Fitting a small helical binder to a TetR family regulator

A phenylalanine stands between an aspartate and a glutamate on one helix of the target, a large oily ring in a stretch crowded with charges. The protein it belongs to is a TetR family transcriptional regulator from Pseudomonadota, possibly just one domain of it.

The target sequence: MTVALIERETAQLLADVERAGQGQTSHGRILDMVRASVAHQMRRPVLARLIDFEEKRLPLGDRDQRVADTIHAQLTGALQLSDAPRLADRELAAYDLLAIVHGMVDAAGERGELDAAALERRVMLAVAGYLNGASSA

The starting design, an 80-residue minibinder: GLMDLFRDLVETMVKIPAFRRYVRYVKAEDFNLYSTEELLEIASIQEREFEEALEEEPGDPNIERALELVRRAMEVLRAQ

Folding the sequences together gives this model.
């Protein structure tokens, strides 16, 4: 029971990410996943900070791994779409994008940023820069 | 009132190194975004965190104060 709130918020994040994975383009899917991550971080700031703290202290089972695996799978799927750049290692790029998004969103939350649209733009700038640089074509 | 308790709680947590970076931009008004039931769940988790922190730093007056404040907040929430 004591982690039920965290599990409910985790389930909501994963549902939003899964919904984003139904988009028709690589760019659209990635943008929607970033939006879901930003909204999760900013919609409930006390809870978001509590979850970030608990990730480092409590054994939440494999919550962090479940979230990472789900997002990685959705990013890998997005990078398979025809508008995605040609990449030498799509799965590795998905891990790198996950790290970029996670790190930027968590750091923004720790800074108390309130402007979701501005954060989305900065995260998408970083994602686009990575994909452009990693593209073999 | 309840908002004063949450304000005091956040201000106390900022003084505790283990919690500072997670709360220094949290405002008391952010607690208004949650239902009474959600606040009770949050407070319960925080109480456990403070109890664990006190085991690591016995007698720390800021941790003891945070624990007192969160328990008082839960009493107020349960009275609603």

All structures and outcomes here reflect how a predictive model sees the interface, and none comes from an experiment. Each step makes a few replacements in the template, meaning the best binder so far. The starting design has no reliably predicted position on the target.

The first step combines Tyr22→Ala, Phe31→Gln and Glu56→Leu, and it scores below the template. The replacements remove aromatic rings from the binder's second and third helices and a charge from its fourth. Neither version docks convincingly, so there are no contacts to explain the drop.

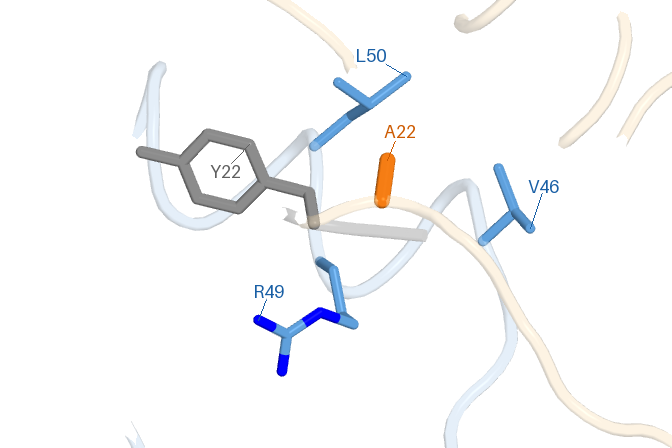
Tyr22→Ala near target Val46, Arg49 and Leu50, with the old binder laid onto the new pose, the old side chain gray, the new one orange and target residues blue. Each close-up shows one of several predicted models, with close polar atoms joined by dashes; the text goes by what most predictions agree on, which may be fewer bonds.

Next come Phe19→Trp, Tyr25→Lys and Arg48→Gln, whose predicted effect is negative. They enlarge a ring in the second helix, put a charge in the following loop and take one from the fourth helix. The binder still has no settled position, leaving the cause open.

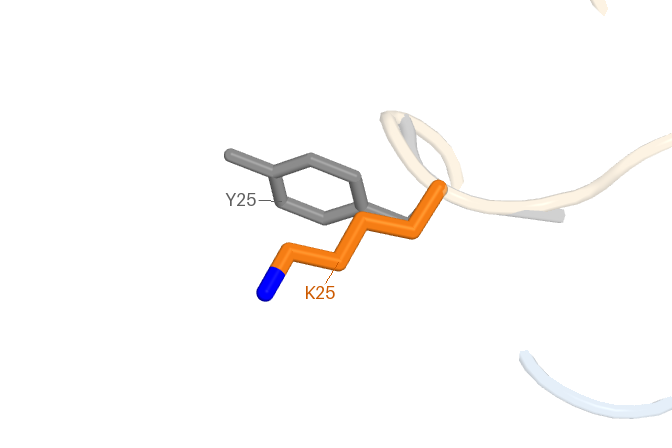
Tyr25→Lys, with the old binder laid onto the new pose and no target residue near enough to draw.

With Val23→Tyr and Glu49→Asn, the design scores far above the template and takes its place. A well-defined complex appears. On the binder's second helix, Tyr23 lies against target Arg49. On its fourth, Asn49 rests on target Phe53 and hydrogen bonds to target Glu54 and Arg57. A neutral amide plausibly suits this spot because it can both donate and accept hydrogen bonds, whereas glutamate would be repelled by Glu54. The two replacements arrive together, though, so neither can claim the gain alone.

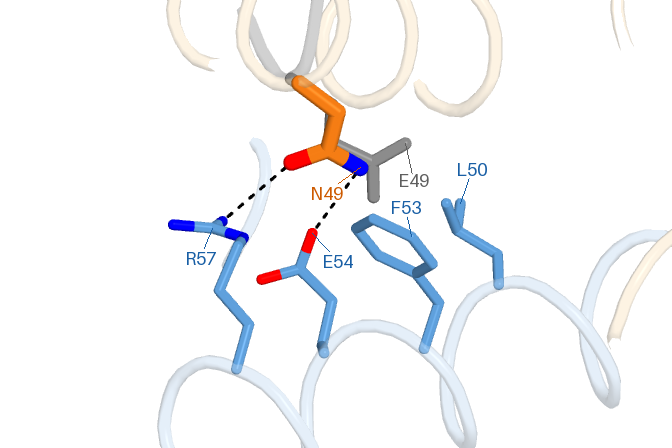
Glu49→Asn with target Leu50, Phe53, Glu54 and Arg57.

Glu38→Tyr, Ser44→Phe and Ile45→Ala, all in the fourth helix, have a strongly negative predicted effect. In the template, Glu38 touches target Leu5 and forms a salt bridge with target Arg44, Ser44 grazes target Met1, and Ile45 packs against target Thr2 and Leu50. The variant has no dependable pose. Alanine may leave a hollow where isoleucine sat, or the added rings may crowd the interface.

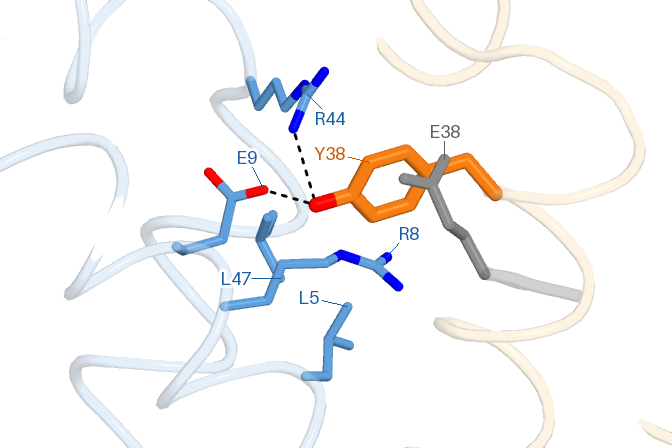
Glu38→Tyr with target Leu5, Arg8, Glu9, Arg44 and Leu47.

The pair Tyr22→Asp and Ile45→Leu scores far below the template, and the docking becomes uncertain. The binder's Tyr22 had spread across target Asp52, Phe53 and Lys56. Aspartate offers little surface for that job and brings a negative charge toward Asp52. Leucine stays hydrophobic but branches differently from isoleucine, so it may contribute too.

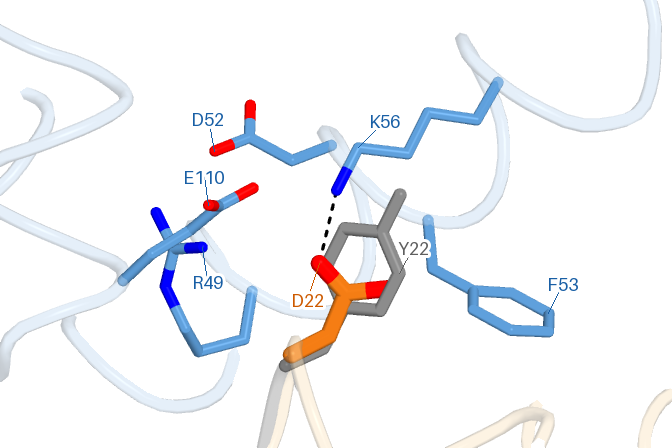
Tyr22→Asp with target Arg49, Asp52, Phe53, Lys56 and Glu110.

Phe31→Tyr, Tyr34→Phe and Glu38→Tyr together score level with the template, which stays. Binder position 31 keeps its contact with target Val46. Phe34, in a binder loop, gives up the tyrosine's hydrogen bonds to the backbone of target Arg44, Val46 and Leu47 but still packs against them. Tyr38 trades the salt bridge for a hydrogen bond to target Glu9 and lies against target Leu5 and Leu47. Since Tyr38 is tolerated here, the earlier collapse more likely involved binder position 44 or 45.

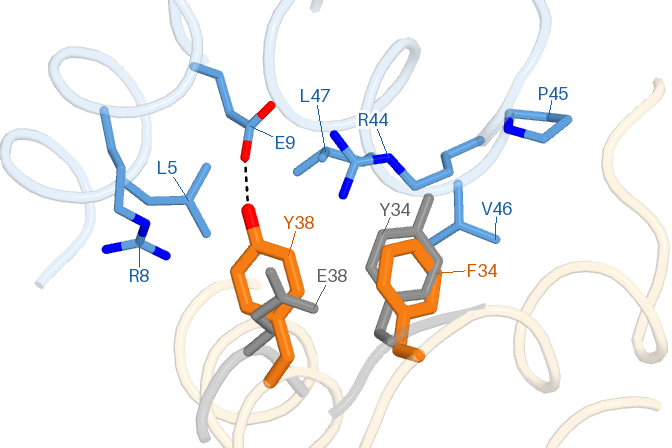
Tyr34→Phe and Glu38→Tyr with target Leu5, Arg8, Glu9 and Arg44 through Leu47.

For Phe19→Trp, Glu41→Ile and Arg48→Lys, the predicted effect is sharply negative. The model can no longer place the binder with confidence. Phe19 had packed on target Phe53, and Arg48 had paired with target Glu54. Glu41 had held the target's first helix through a salt bridge to Arg8 and a hydrogen bond to the Leu5 backbone. Isoleucine can make neither bond, though the bulkier tryptophan could also be responsible.

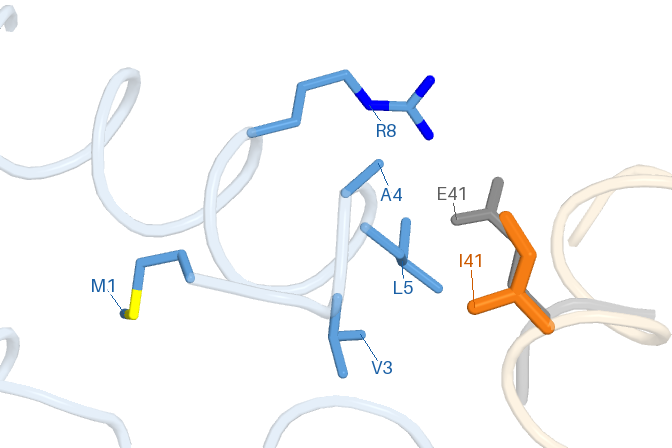
Glu41→Ile with target Met1, Val3, Ala4, Leu5 and Arg8.

Val14→Arg with Tyr25→Asn makes no real predicted difference, and the template is kept. Position 14, in the binder's first helix, has no lasting contact either way. Tyr25 lies over target Arg111 and Gly112, while asparagine keeps the Arg111 contact and hydrogen bonds to the backbone of target Glu110. This loop position seems able to exchange some packing for a polar bond.

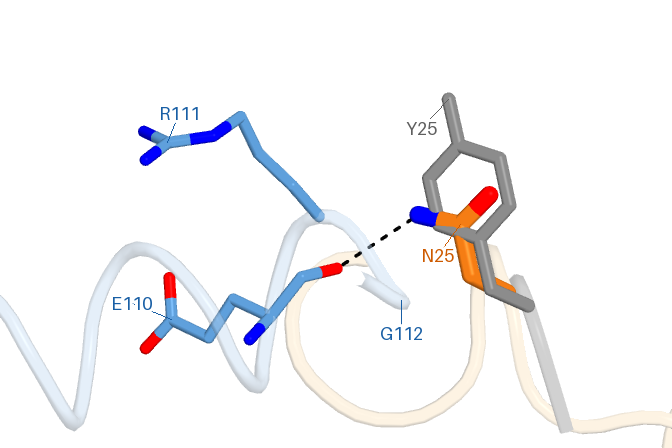
Tyr25→Asn with target Glu110, Arg111 and Gly112.

Arg21→Lys, Ile45→Met and Gln46→Tyr score about even with the template and are not adopted. Lysine preserves the salt bridge to target Glu110. Methionine packs against target Ile6 and Leu50, and Tyr46 leans on Leu50, which glutamine only brushed. The binder's Arg48 loses its salt bridge to target Glu54, so small gains and losses may be cancelling.

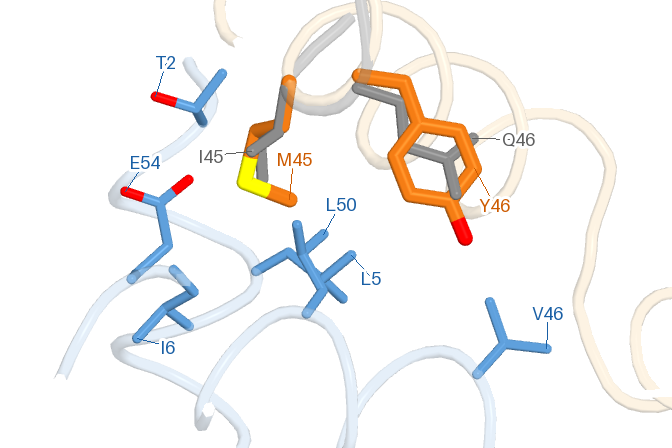
Ile45→Met and Gln46→Tyr with target Thr2, Leu5, Ile6, Val46, Leu50 and Glu54.

The predicted effect of Arg20→Ala, Arg21→His and Tyr34→Phe is strongly positive, making this the new template. Binder position 20 has no steady contact before or after. His21 hydrogen bonds to target Glu110 in place of the salt bridge, and it avoids the arginine's close approach to the like charge of target Lys56. Phe34 retains its packing on target Arg44, Val46 and Leu47, and binder Leu33 shifts from target Pro45 to Arg44. Phe34 was also part of a neutral step, so reduced positive charge on the second helix is an attractive explanation, although nothing isolates it.

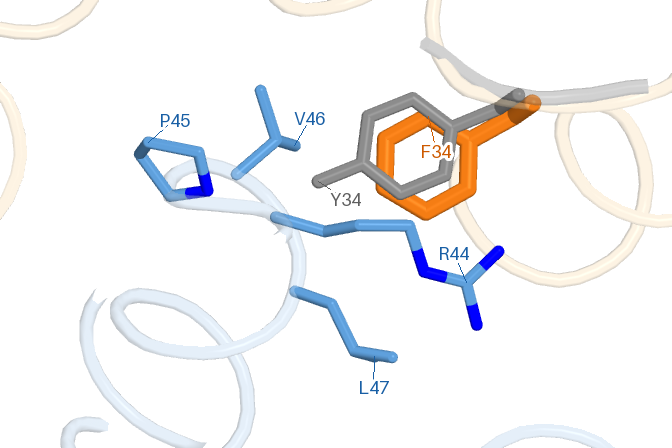
Tyr34→Phe with target Arg44, Pro45, Val46 and Leu47.

Leu2→Ile, Ala18→Lys and Glu57→Asn lift the design above the template, and all three are carried forward. Binder positions 2 and 57 make no sustained contact with the target. In the second helix, Ala18 hardly reached target Phe53, whereas Lys18 packs against it, presumably through the hydrocarbon part of its side chain. Binder Tyr22 meanwhile loses touch with target Lys56. Better coverage of Phe53 may explain the gain, but the distant replacements could matter too.

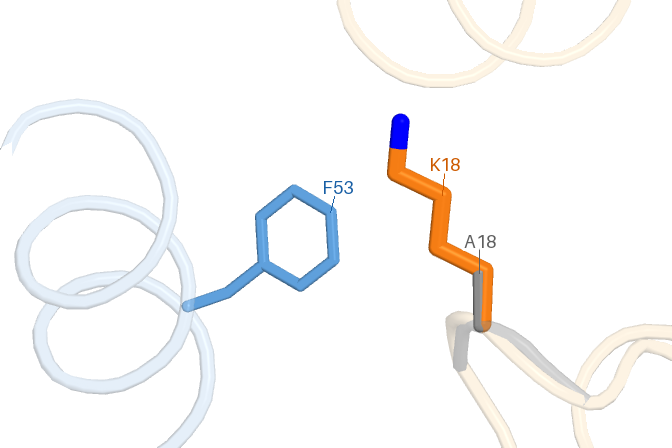
Ala18→Lys with target Phe53.

Tyr23→Arg, Ser44→Arg and Arg48→Asn put the design far below the template. No reliable pose remains. Tyr23 had rested on target Arg49, where another arginine would probably be repelled. Ser44 had no steady partner, while Arg48 paired with target Glu54 and lay against target Arg57 despite their shared charge. Asparagine is likely too short to fill that role.

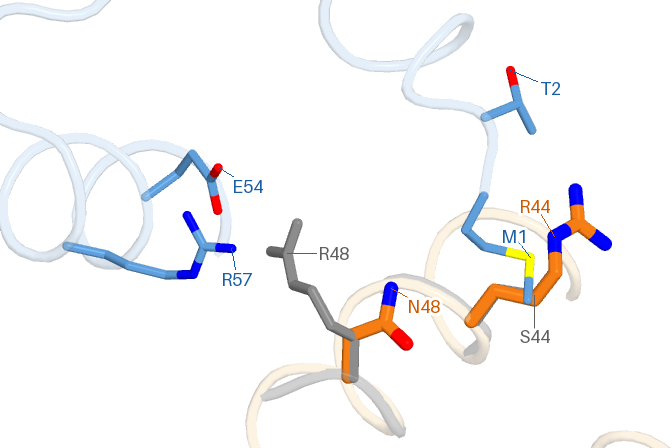
Arg48→Asn and Ser44→Arg with target Met1, Thr2, Glu54 and Arg57, the variant laid onto the earlier design's pose.

A large negative effect is predicted for Tyr25→His, Phe34→Ser and Met74→Lys. His25 keeps target Arg111 but loses Gly112, and binder His21 parts from target Glu110. Ser34 only skims target Arg44, leaving Val46 and Leu47 without the ring that covered them. Position 74, in the fifth helix, makes no steady contact, though a lysine there could disturb the binder's own fold. Because position 25 has already tolerated asparagine, the missing ring at 34 looks the likelier cause.

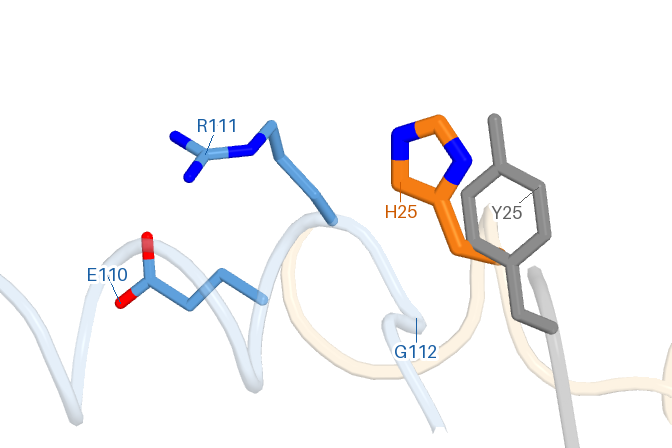
Tyr25→His with target Glu110, Arg111 and Gly112.

The combination of Tyr22→Trp, Glu41→Lys and Ile45→Val scores far below the template and leaves the pose unresolved. Tyr22 had fitted among target Arg49, Asp52, Phe53 and Glu110, a space that may not take tryptophan. Lys41 puts a positive charge where glutamate paired with target Arg8. Valine shortens the side chain that reached target Ile6 and Leu50. Any of these could be costly.

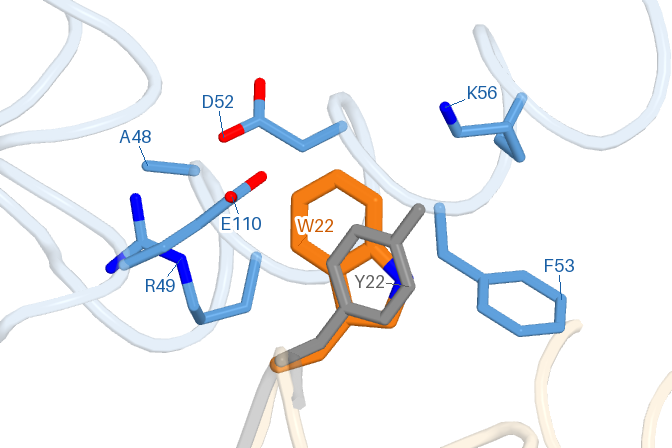
Tyr22→Trp with target Ala48, Arg49, Asp52, Phe53, Lys56 and Glu110, the variant laid onto the earlier design's pose.

With Phe34→Ile, Ser44→Arg and Arg48→Ser, the predicted effect is negative. Ile34 touches only target Val46, giving up Arg44 and Leu47, although binder Ile42 now reaches Leu47. The binder's new Arg44 finds no steady partner, and Ser48 loses the contacts with target Glu54 and Arg57. As with serine at position 34, the thinner packing suggests that a broad ring suits this patch.

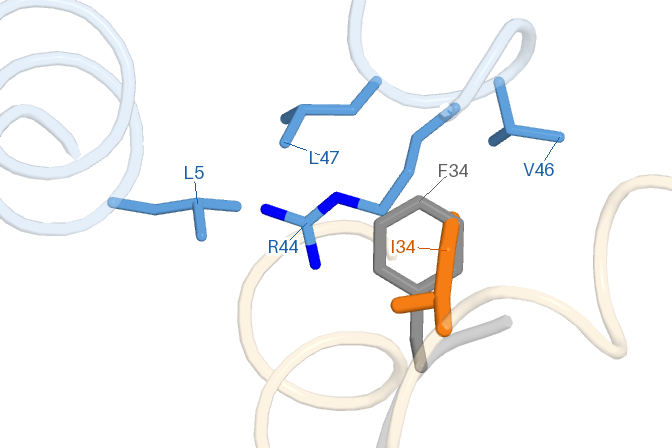
Phe34→Ile with target Leu5, Arg44, Val46 and Leu47.

Phe19→Tyr and Phe31→Tyr each add just a hydroxyl, yet the variant scores far below the template. The rings still pack on target Phe53 and Val46 respectively, and binder Tyr22 slips off target Arg49 while a few contacts form elsewhere. These shifts do not readily explain so large a drop. Tyr31 was tolerated on an earlier template, which casts suspicion on position 19.

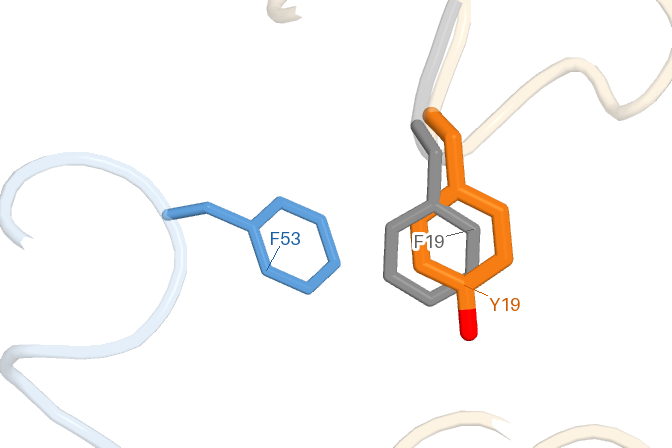
Phe19→Tyr with target Phe53.

The best design is therefore the one that gained Lys18. It carries Leu2→Ile, Ala18→Lys, Arg20→Ala, Arg21→His, Val23→Tyr, Tyr34→Phe, Glu49→Asn and Glu57→Asn, and it scores far above the start, with a confidently predicted interface.

Its sequence: GIMDLFRDLVETMVKIPKFAHYYRYVKAEDFNLFSTEELLEIASIQERNFEEALEENPGDPNIERALELVRRAMEVLRAQ

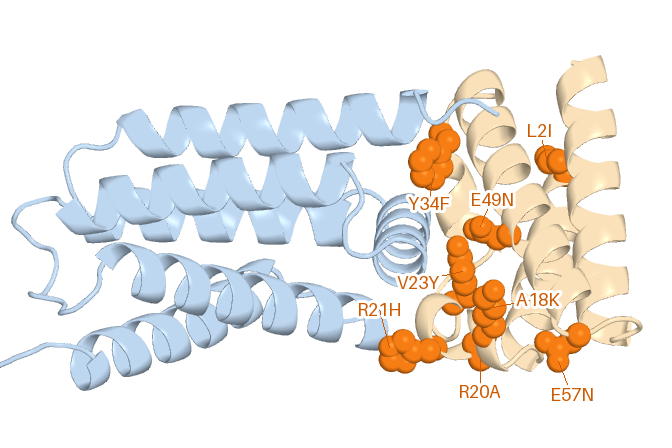
The final complex, with the target pale blue, the binder pale orange and side chains that differ from the start as orange spheres.

The predictions favor a binder that surrounds target Phe53, here with Lys18, Phe19, Tyr22 and a neutral Asn49. Beside these, a tyrosine at binder position 23 lies on target Arg49, and a histidine at 21 bonds to target Glu110. The hydrophobic strip of target Leu5, Ile6, Val46, Leu47 and Leu50 is best met by aromatic rings at binder positions 31 and 34, isoleucine at 42, and isoleucine or methionine at 45. Around the rim, the favored design pairs its Glu41 with target Arg8, its Arg48 with target Glu54 and its Glu52 with target Arg57. Binder positions 25 and 38 appear more forgiving.

The predictions argue against larger or more polar rings at binder position 19, giving up Tyr22, a positive charge at 23, a nonaromatic residue at 34, bulk at 44, a shorter side chain at 45, and replacing Glu41 or Arg48. Each warning comes from replacements made in combination, so it is a lead to test one position at a time.